The surface that the binder covers on its target, a plasmid stabilization system protein from Campylobacterales, is mostly helical, with a small contribution from a strand. It mixes aromatic and aliphatic side chains with acidic residues and lysines.

Target sequence: MIIKYSDRFEGEFFEVYTFIALDSIDMALKFKNELKKSIENISSMPYKNRKSTKINDDNIRELIFKTYVVPYKIEQNEIWILGIFNQNLWEL

Starting design, an 85-residue minibinder: MKKKKKKASDEQLFAAFKLLFEGSNSGFVRPTPEKIIKVARKLGANPEEFFKVLKKLKKQMPKSPEGKEFIEILKKALEEFEKLQ

Structure prediction before any mutation:
Amino acid sequence: MIIKYSDRFEGEFFEVYTFIALDSIDMALKFKNELKKSIENISSMPYKNRKSTKINDDNIRELIFKTYVVPYKIEQNEIWILGIFNQNLWEL
Amino acid sequence: MKKKKKKASDEQLFAAFKLLFEGSNSGFVRPTPEKIIKVARKLGANPEEFFKVLKKLKKQMPKSPEGKEFIEILKKALEEFEKLQ
């Protein structure tokens, strides 16, 4: 299966990535590398992660990565990474 | 007027451009002149600091097609950044 990144994910990732880099460039690079590895691992078991609590669709799942939530959609030959947001800000 | 060391700002900008390159190699980020200018502005860099960092980065970047393309995108961003000043 091919992993694709939405424009929303790119924008949201870039905000997180540069925010971490203000404190530590090495931590931002580590964050990026670990996130990529976790996202690529989705394709081995696409339905392993939890269903979205907002959208009633079995094909929309959420990867939990550190304090972040990474929603994705499973299609026939593709996995679309839909965004990345901080779980702690979700409950405001 | 209290002077700040420009070297610290240059190091931050250098690191940020390297992060953009690494993010693009991961497929997470598409570097555009607009995003690069946003980063430079967020860090308080001026076009002279941008140019210094671009030269330093050009010496250290991989000679791969991806590295060469990123340098060209930085050059375009600098041209646009100069016009916005």
């Amino acid at each position: 299966m091919i992993i694709k990144y939405s424009d929303r994910f790119e924008g949201e990732f870039f905000e997180v990535y540069t925010f971490i880099a203000l404190d530590s460039i090495d931590m931002a690079l580590k964050f990026k590398n670990e996130l990529k590895k976790s996202i690529e691992n989705i394709s081995s078991m696409p339905y392993k992660n939890r269903k979205s609590t907002k959208i009633n669709d079995d094909n929309i799942r959420e990867l939990i990565f550190k304090t972040y939530v990474v929603p994705y959609k499973i299609e026939q030959n593709e996995i679309w990474i839909l965004g990345i947001f901080n779980q702690n800000l979700w409950e405001l | 007027m209290k002077k700040k060391k420009k070297k610290a700002s240059d190091e931050q900008l250098f690191a940020a451009f390297k992060l953009l390159f690494e993010g693009s190699n991961s497929g997470f980020v598409r570097p555009t002149p607009e995003k690069i200018i946003k980063v430079a502005r967020k860090l308080g860099a001026n076009p002279e600091e941008f140019f210094k960092v671009l030269k330093k980065l050009k010496k250290q970047m991989p000679k791969s097609p991806e590295g060469k393309e990123f340098i060209e995108i930085l050059k375009k961003a600098l041209e646009e950044f100069e016009k916005l000043q």

All structures and changes in binding described here come from a computational model that assesses predicted interfaces, and none is measured. Each round changes binder residues in the best design so far, called the incumbent. The first incumbent is the starting design, which the model cannot place reliably on the target, so its contacts are unknown.

## Round 1

Ala15His + Leu19Ala + Phe28Arg + Arg30Tyr alters two positions in the binder's first helix and two in the following loop. The variant is inferior by the score, and its placement remains uncertain. It gives up two large hydrophobic side chains, but no contacts link the result to any one change.

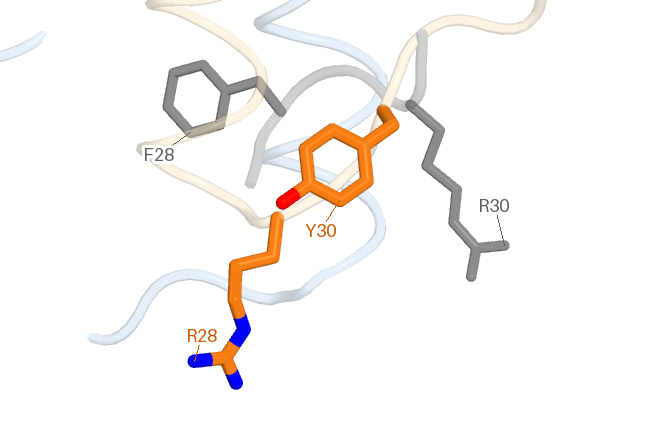
Phe28Arg + Arg30Tyr, with the old binder laid onto the new pose, shows old side chains in gray and new ones in orange, while target residues, blue in close-ups, are too distant to draw. Here and below, any dashes link polar atoms that lie close in one sampled model; only those that persist from model to model count as bonds in the text.

## Round 2

Leu19Phe + Phe28Glu adds an aromatic ring to the first helix and replaces one in the loop with an acid. The predicted effect is negative. No dependable pose emerges to show which change is responsible.

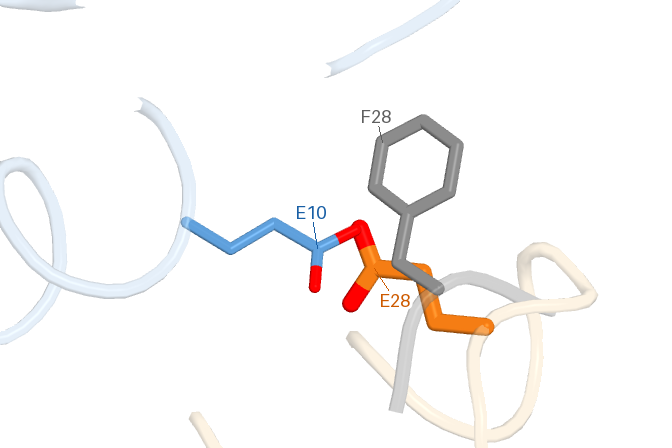
Phe28Glu with target Glu10, the old binder laid onto the new pose.

## Round 3

Gly27Met gives a loop glycine a long, nonpolar side chain. It comes out behind in the prediction, still without a settled position on the target. Glycine allows backbone shapes that other residues resist, and the loop may depend on that freedom.

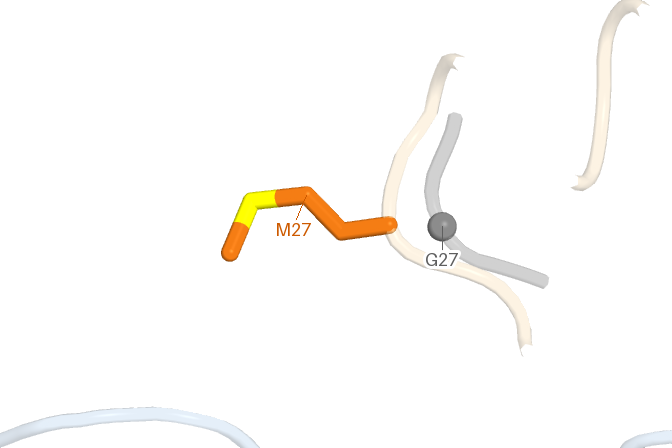
Gly27Met, with no target residue near enough to draw.

## Round 4

Leu19Trp + Arg30Tyr places large aromatic groups in the first helix and the loop, removing a positive charge. By the score, this pair is inferior to the starting design. Such rings can bury much surface, but the model finds no convincing interface for them.

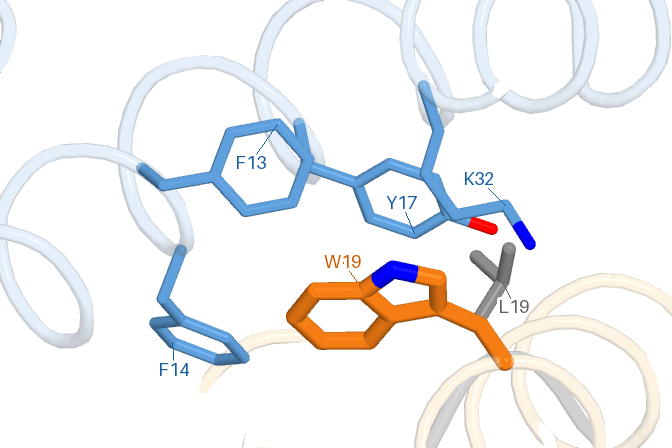
Leu19Trp with target Phe13, Phe14, Tyr17 and Lys32, the old binder laid onto the new pose.

## Round 5

Glu22Leu exchanges an acid in the first helix for a hydrophobic residue. The predicted effect is negative, and the pose stays unresolved. Leucine generally suits helices, so the lost charge is a plausible cause, though no contacts confirm it.

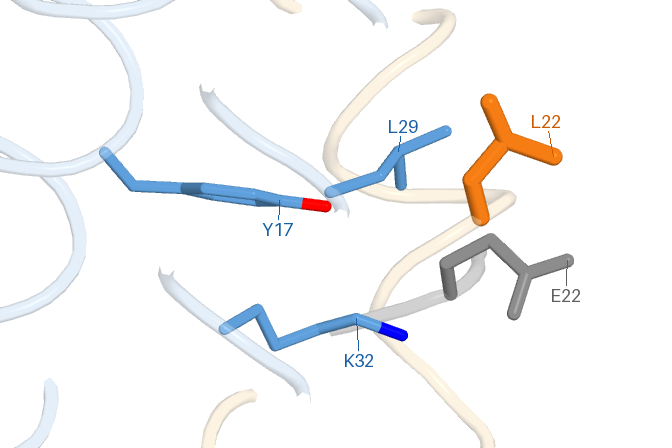
Glu22Leu with target Tyr17, Leu29 and Lys32.

## Round 6

Glu22Ser + Gly23Arg + Val29Asn + Leu43Met changes two neighbors in the first helix, a loop valine and a leucine in the second helix. The combination comes out behind in the prediction. Its placement is too uncertain to support a structural explanation.

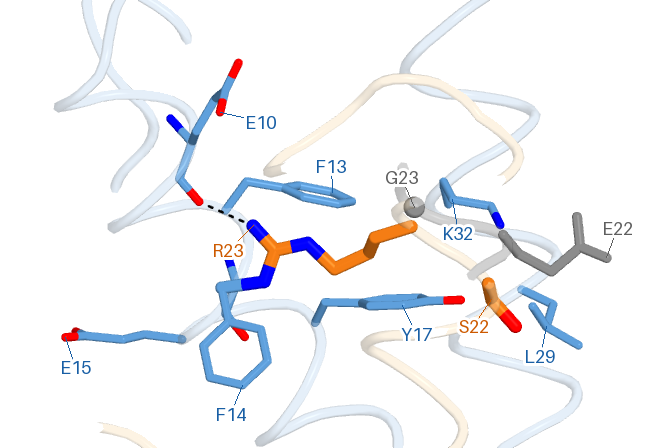
Glu22Ser + Gly23Arg with target residues including Phe13, Phe14, Tyr17 and Lys32.

## Round 7

Gly27Glu puts an acid in place of the loop glycine. This variant is inferior by the score and has no reliable pose. Both a nonpolar and a charged replacement have now lost ground, which is consistent with a need for flexibility or small size here.

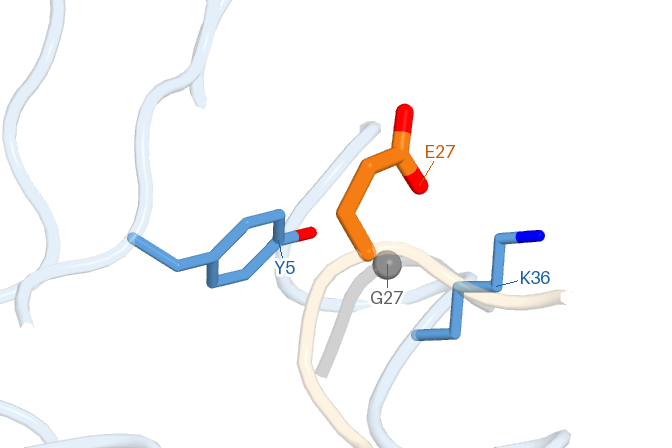
Gly27Glu with target Tyr5 and Lys36.

## Round 8

Leu19Ser + Glu22Arg + Asn25Gln + Arg30Gln removes a hydrophobic group, reverses a charge and lengthens an amide in the first helix, while neutralizing a loop arginine. Their joint predicted effect is negative. With the interface still undefined, the cause remains open.

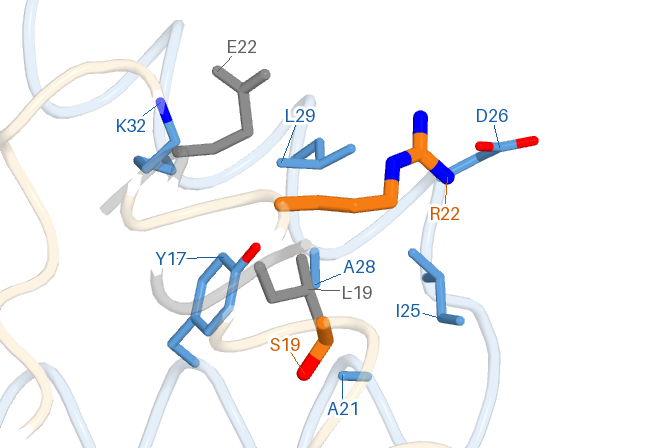
Leu19Ser + Glu22Arg with target residues including Tyr17, Ile25, Asp26 and Leu29.

## Round 9

Leu19Phe + Arg30Pro pairs a ring in the first helix with a proline in the loop. The design comes out behind in the prediction, again without trustworthy contacts. Added bulk or a stiffer loop could contribute, but neither is tested alone.

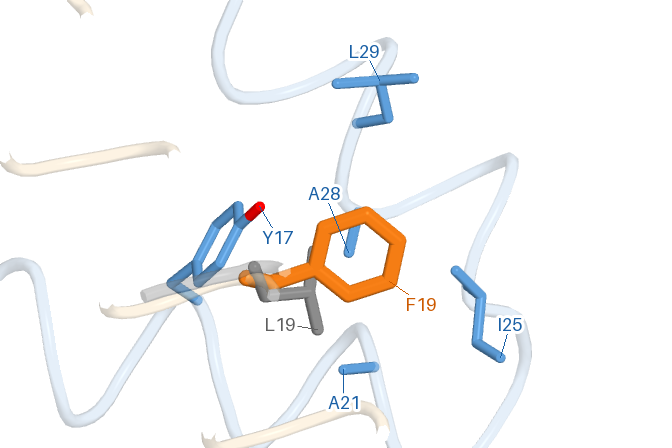
Leu19Phe with target Tyr17, Ala21, Ile25, Ala28 and Leu29.

## Round 10

Leu20Asp replaces a hydrophobic residue in the first helix with a short acid. The result is inferior by the score, and the binder's position stays in doubt. Aspartate is costly to bury and forms helices poorly, and either property might account for this.

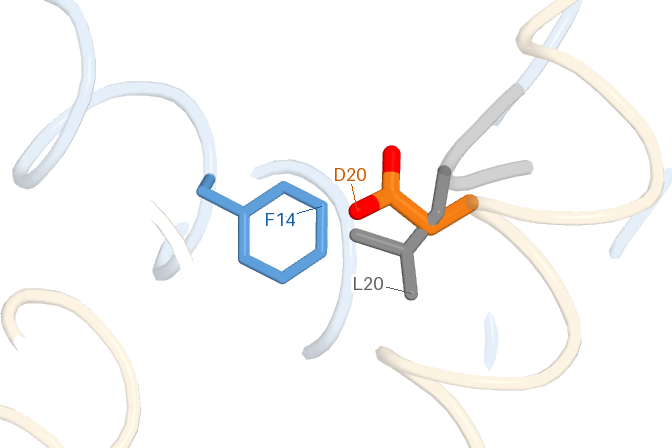
Leu20Asp with target Phe14.

## Round 11

Phe28Trp + Leu43Lys enlarges the loop's aromatic residue and adds a charge to the second helix. The predicted effect is negative, so the starting design remains the incumbent. There is no credible pose from which to read a reason.

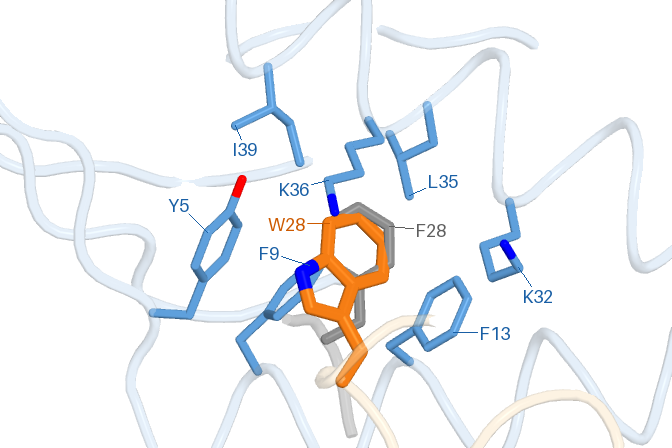
Phe28Trp with target residues including Tyr5, Phe9, Phe13 and Leu35.

## Round 12

Ala16Leu + Leu19Val enlarges one side chain and shortens another about a turn apart in the first helix. Neither old residue has known contacts. The pair comes out ahead in the prediction, and both changes enter the incumbent.

The binder now has a well-defined modelled pose. Its Leu16 rests against target Thr18, while its Val19 lies against target Tyr17, Ala21 and Ile25 and forms a backbone hydrogen bond to that tyrosine. Compact valine may let the helix approach closely while leucine fills space beside it, although their contributions cannot be separated.

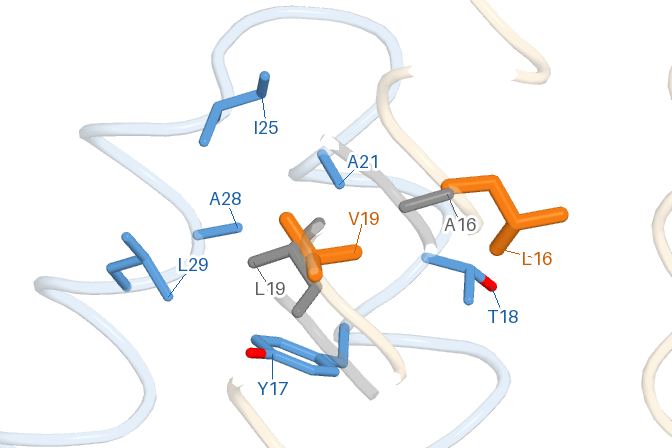
Ala16Leu + Leu19Val with target Tyr17, Thr18, Ala21, Ile25, Ala28 and Leu29.

## Round 13

Phe28Ile replaces a loop ring that, in the incumbent, sits among target Tyr5, Phe9, Phe13, Leu35 and Lys36. The predicted effect is roughly neutral, and the incumbent keeps phenylalanine.

Isoleucine retains target Tyr5 and Phe13 and adds Lys32, but loses Phe9, Leu35 and Lys36. This largely hydrophobic pocket apparently does not require an aromatic occupant.

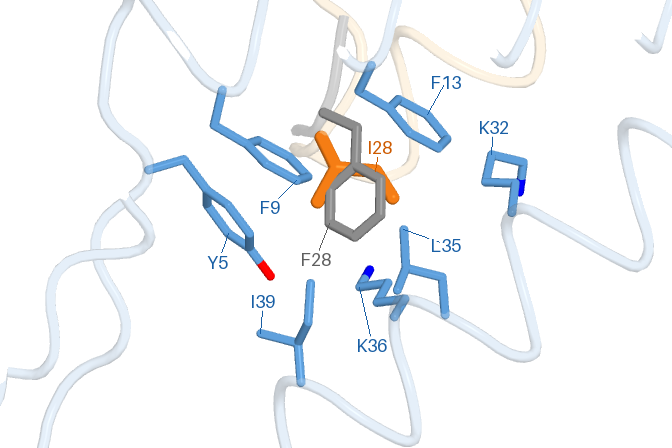
Phe28Ile with target Tyr5, Phe9, Phe13, Lys32, Leu35, Lys36 and Ile39.

## Round 14

Gln12Ile + Leu16Val + Leu20Phe + Val29Thr alters the first helix and the loop. The three old helix residues touch target Leu22, Thr18 and Phe14, respectively, and the loop valine meets target Phe13 and Tyr17.

The variant is far inferior by the score, and the model can no longer place it reliably. Crowding at binder position 20, shorter reach at 16 or a hydroxyl against aromatic rings at 29 could each contribute.

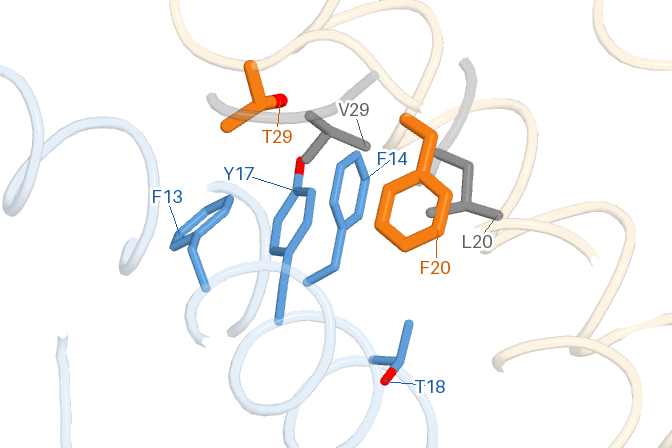
Leu20Phe + Val29Thr with target Phe13, Phe14, Tyr17 and Thr18.

## Round 15

Val19Arg + Arg30Phe replaces the helix valine nestled against target Tyr17, Ala21 and Ile25, along with the loop arginine touching target Glu10. The predicted effect is strongly negative, and the defined pose disappears.

Both changes look chemically mismatched: a long, charged side chain faces a mostly nonpolar patch, and a hydrophobic ring replaces a positive charge beside an acid. Either could explain the decline.

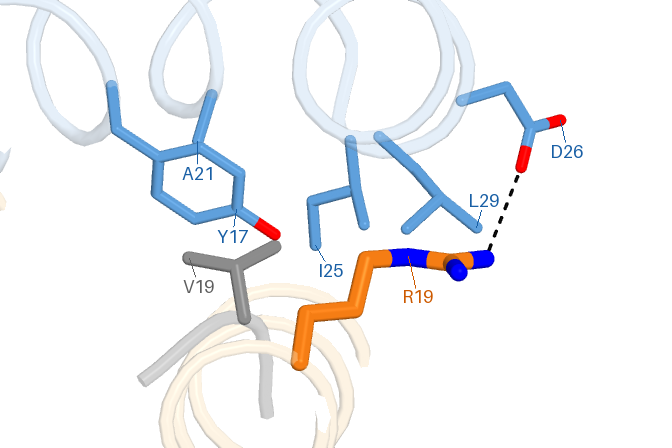
Val19Arg with target Tyr17, Ala21, Ile25, Asp26 and Leu29.

## Round 16

Gly23Trp + Gly27Tyr + Arg30Ile + Lys35Tyr spans the first helix, the loop and the second helix. Binder Gly23 grazes target Tyr17 and Lys32, and binder Gly27 just reaches target Tyr5. The arginine and lysine lean on target Glu10 and Phe14, respectively.

This design comes out far behind in the prediction, with no dependable placement. Large rings may not fit where the glycines sit, and losing two positive charges near an acidic part of the target may add to the cost.

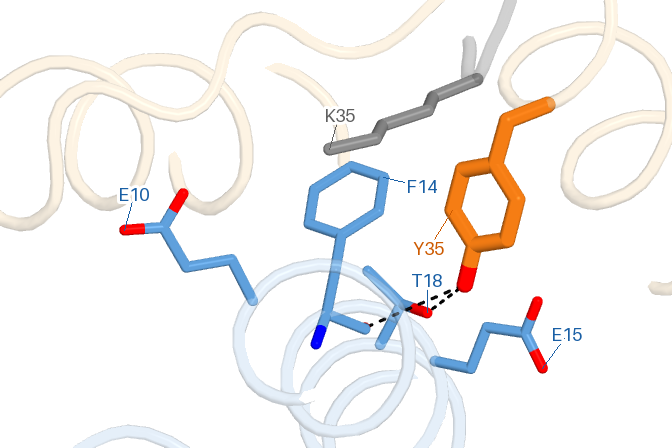
Lys35Tyr with target Glu10, Phe14, Glu15 and Thr18.

## Round 17

Phe28Met substitutes a flexible, unbranched side chain for the loop ring held among target Tyr5, Phe9, Phe13, Leu35 and Lys36. The variant is far superior by the score and becomes the incumbent.

Methionine keeps all of those partners and adds target Lys32. Elsewhere, binder Leu16 shifts from target Thr18 to Ala21, and binder Ser26 gains packing against target Lys36. Because this change is made alone, the predicted gain belongs to it. Methionine probably follows the pocket's shape better than rigid phenylalanine or shorter, branched isoleucine, letting the rest of the binder settle.

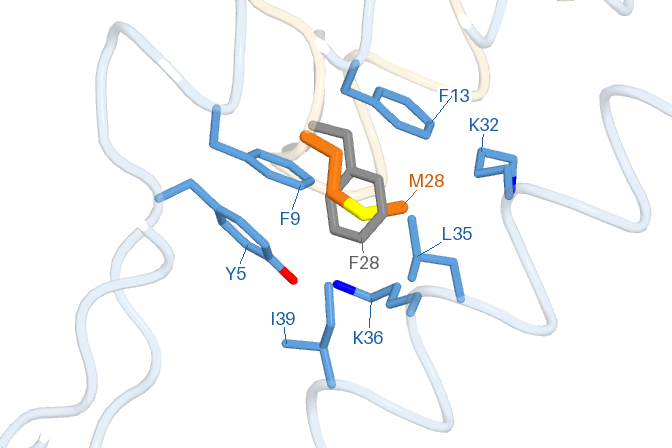
Phe28Met with target Tyr5, Phe9, Phe13, Lys32, Leu35, Lys36 and Ile39.

## Round 18

Val19Tyr + Met28His changes the helix valine on target Tyr17, Ala21 and Ile25 and the loop methionine in the pocket around target Phe9 and Phe13. The pair falls far behind in the prediction, and its pose becomes uncertain.

Tyrosine may be too bulky for the first site and histidine too polar for the second, though the round does not distinguish these possibilities.

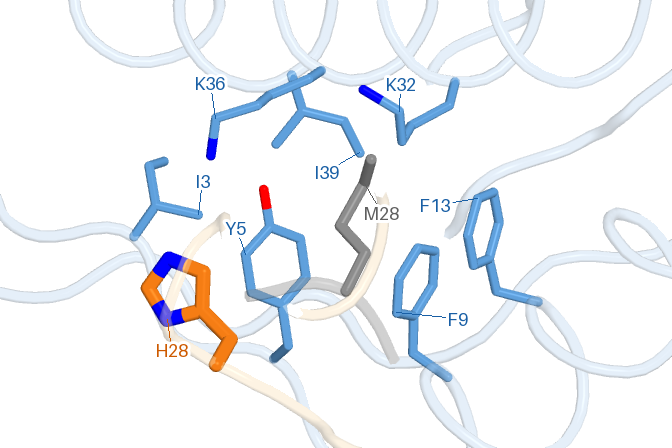
Met28His with target residues including Tyr5, Phe9, Phe13 and Lys36, the variant laid onto the earlier design's pose.

## Round 19

Ala15Gly + Ser26Ala + Lys38Arg + Lys42Leu makes two changes in each of the first two helices. Binder Ala15 touches target Ile25, and binder Ser26 lies against target Lys32 and Lys36, with a backbone hydrogen bond to the latter. Both binder lysines form salt bridges with target Glu15. The predicted effect is positive, and all four changes are kept.

Binder Gly15 only brushes target Ile25. Binder Ala26 loses target Lys32 but keeps its packing and backbone bond with Lys36. Binder Arg38 preserves a salt bridge to target Glu15, while the new leucine has no consistent target partner. Alanine's preference for helices or arginine's broad charged group might help, but the contacts, which mostly persist or shrink, do not explain the gain.

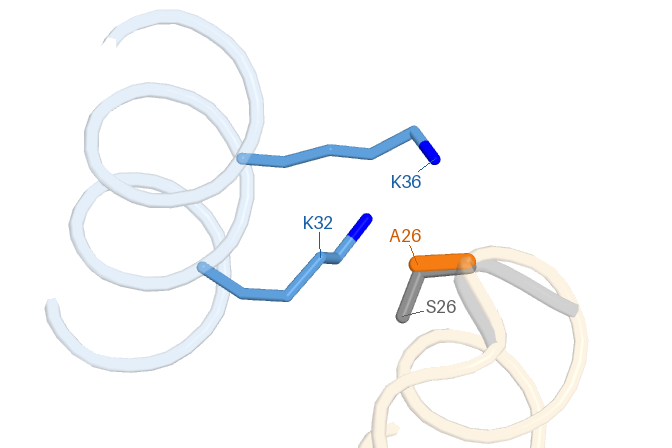
Ser26Ala with target Lys32 and Lys36.

## The resulting design

The best design overall carries Ala15Gly + Ala16Leu + Leu19Val + Ser26Ala + Phe28Met + Lys38Arg + Lys42Leu. It is far superior to the starting design by the score, and its interface is predicted with confidence.

Final sequence: MKKKKKKASDEQLFGLFKVLFEGSNAGMVRPTPEKIIRVARLLGANPEEFFKVLKKLKKQMPKSPEGKEFIEILKKALEEFEKLQ

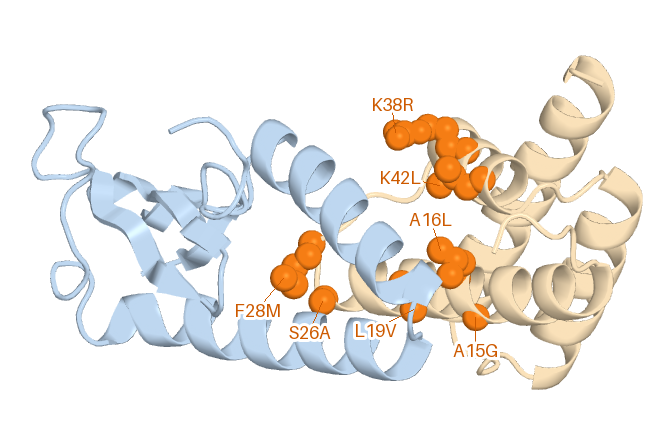
The whole final complex, with the target pale blue, the binder pale orange and side chains that differ from the start as orange spheres.

## What the predictions favor on this target

The clearest preference is for a flexible hydrophobic side chain at binder position 28, in the pocket formed by target Tyr5, Phe9, Phe13, Lys32, Leu35 and Lys36. Methionine is strongly favored over phenylalanine, which isoleucine roughly matches. On the first helix, the predictions favor compact Val19 against target Tyr17, Ala21, Ile25 and Leu29, paired with binder Leu16 against target Thr18 and Ala21.

The modelled interface also suggests keeping nonpolar residues at binder positions 20, 29 and 39 around target Phe14, and at 43 against target Leu22. Positive side chains complement the target's acids: binder Arg30 pairs with target Asp7 and Glu10, binder Lys35 with target Glu10, and binder Arg38 with target Glu15. The binder's small Gly23 and Ala26 make backbone hydrogen bonds to target Tyr17 and Lys36, respectively.

The predictions disfavor designs with aromatic or charged residues at binder position 19, polar or charged residues at 28, bulk at 23, or no arginine at 30, although all of that evidence comes from combined changes. Single changes, tested only in the uncertainly placed starting design, also argue against Leu20Asp, Glu22Leu and replacing the binder's Gly27.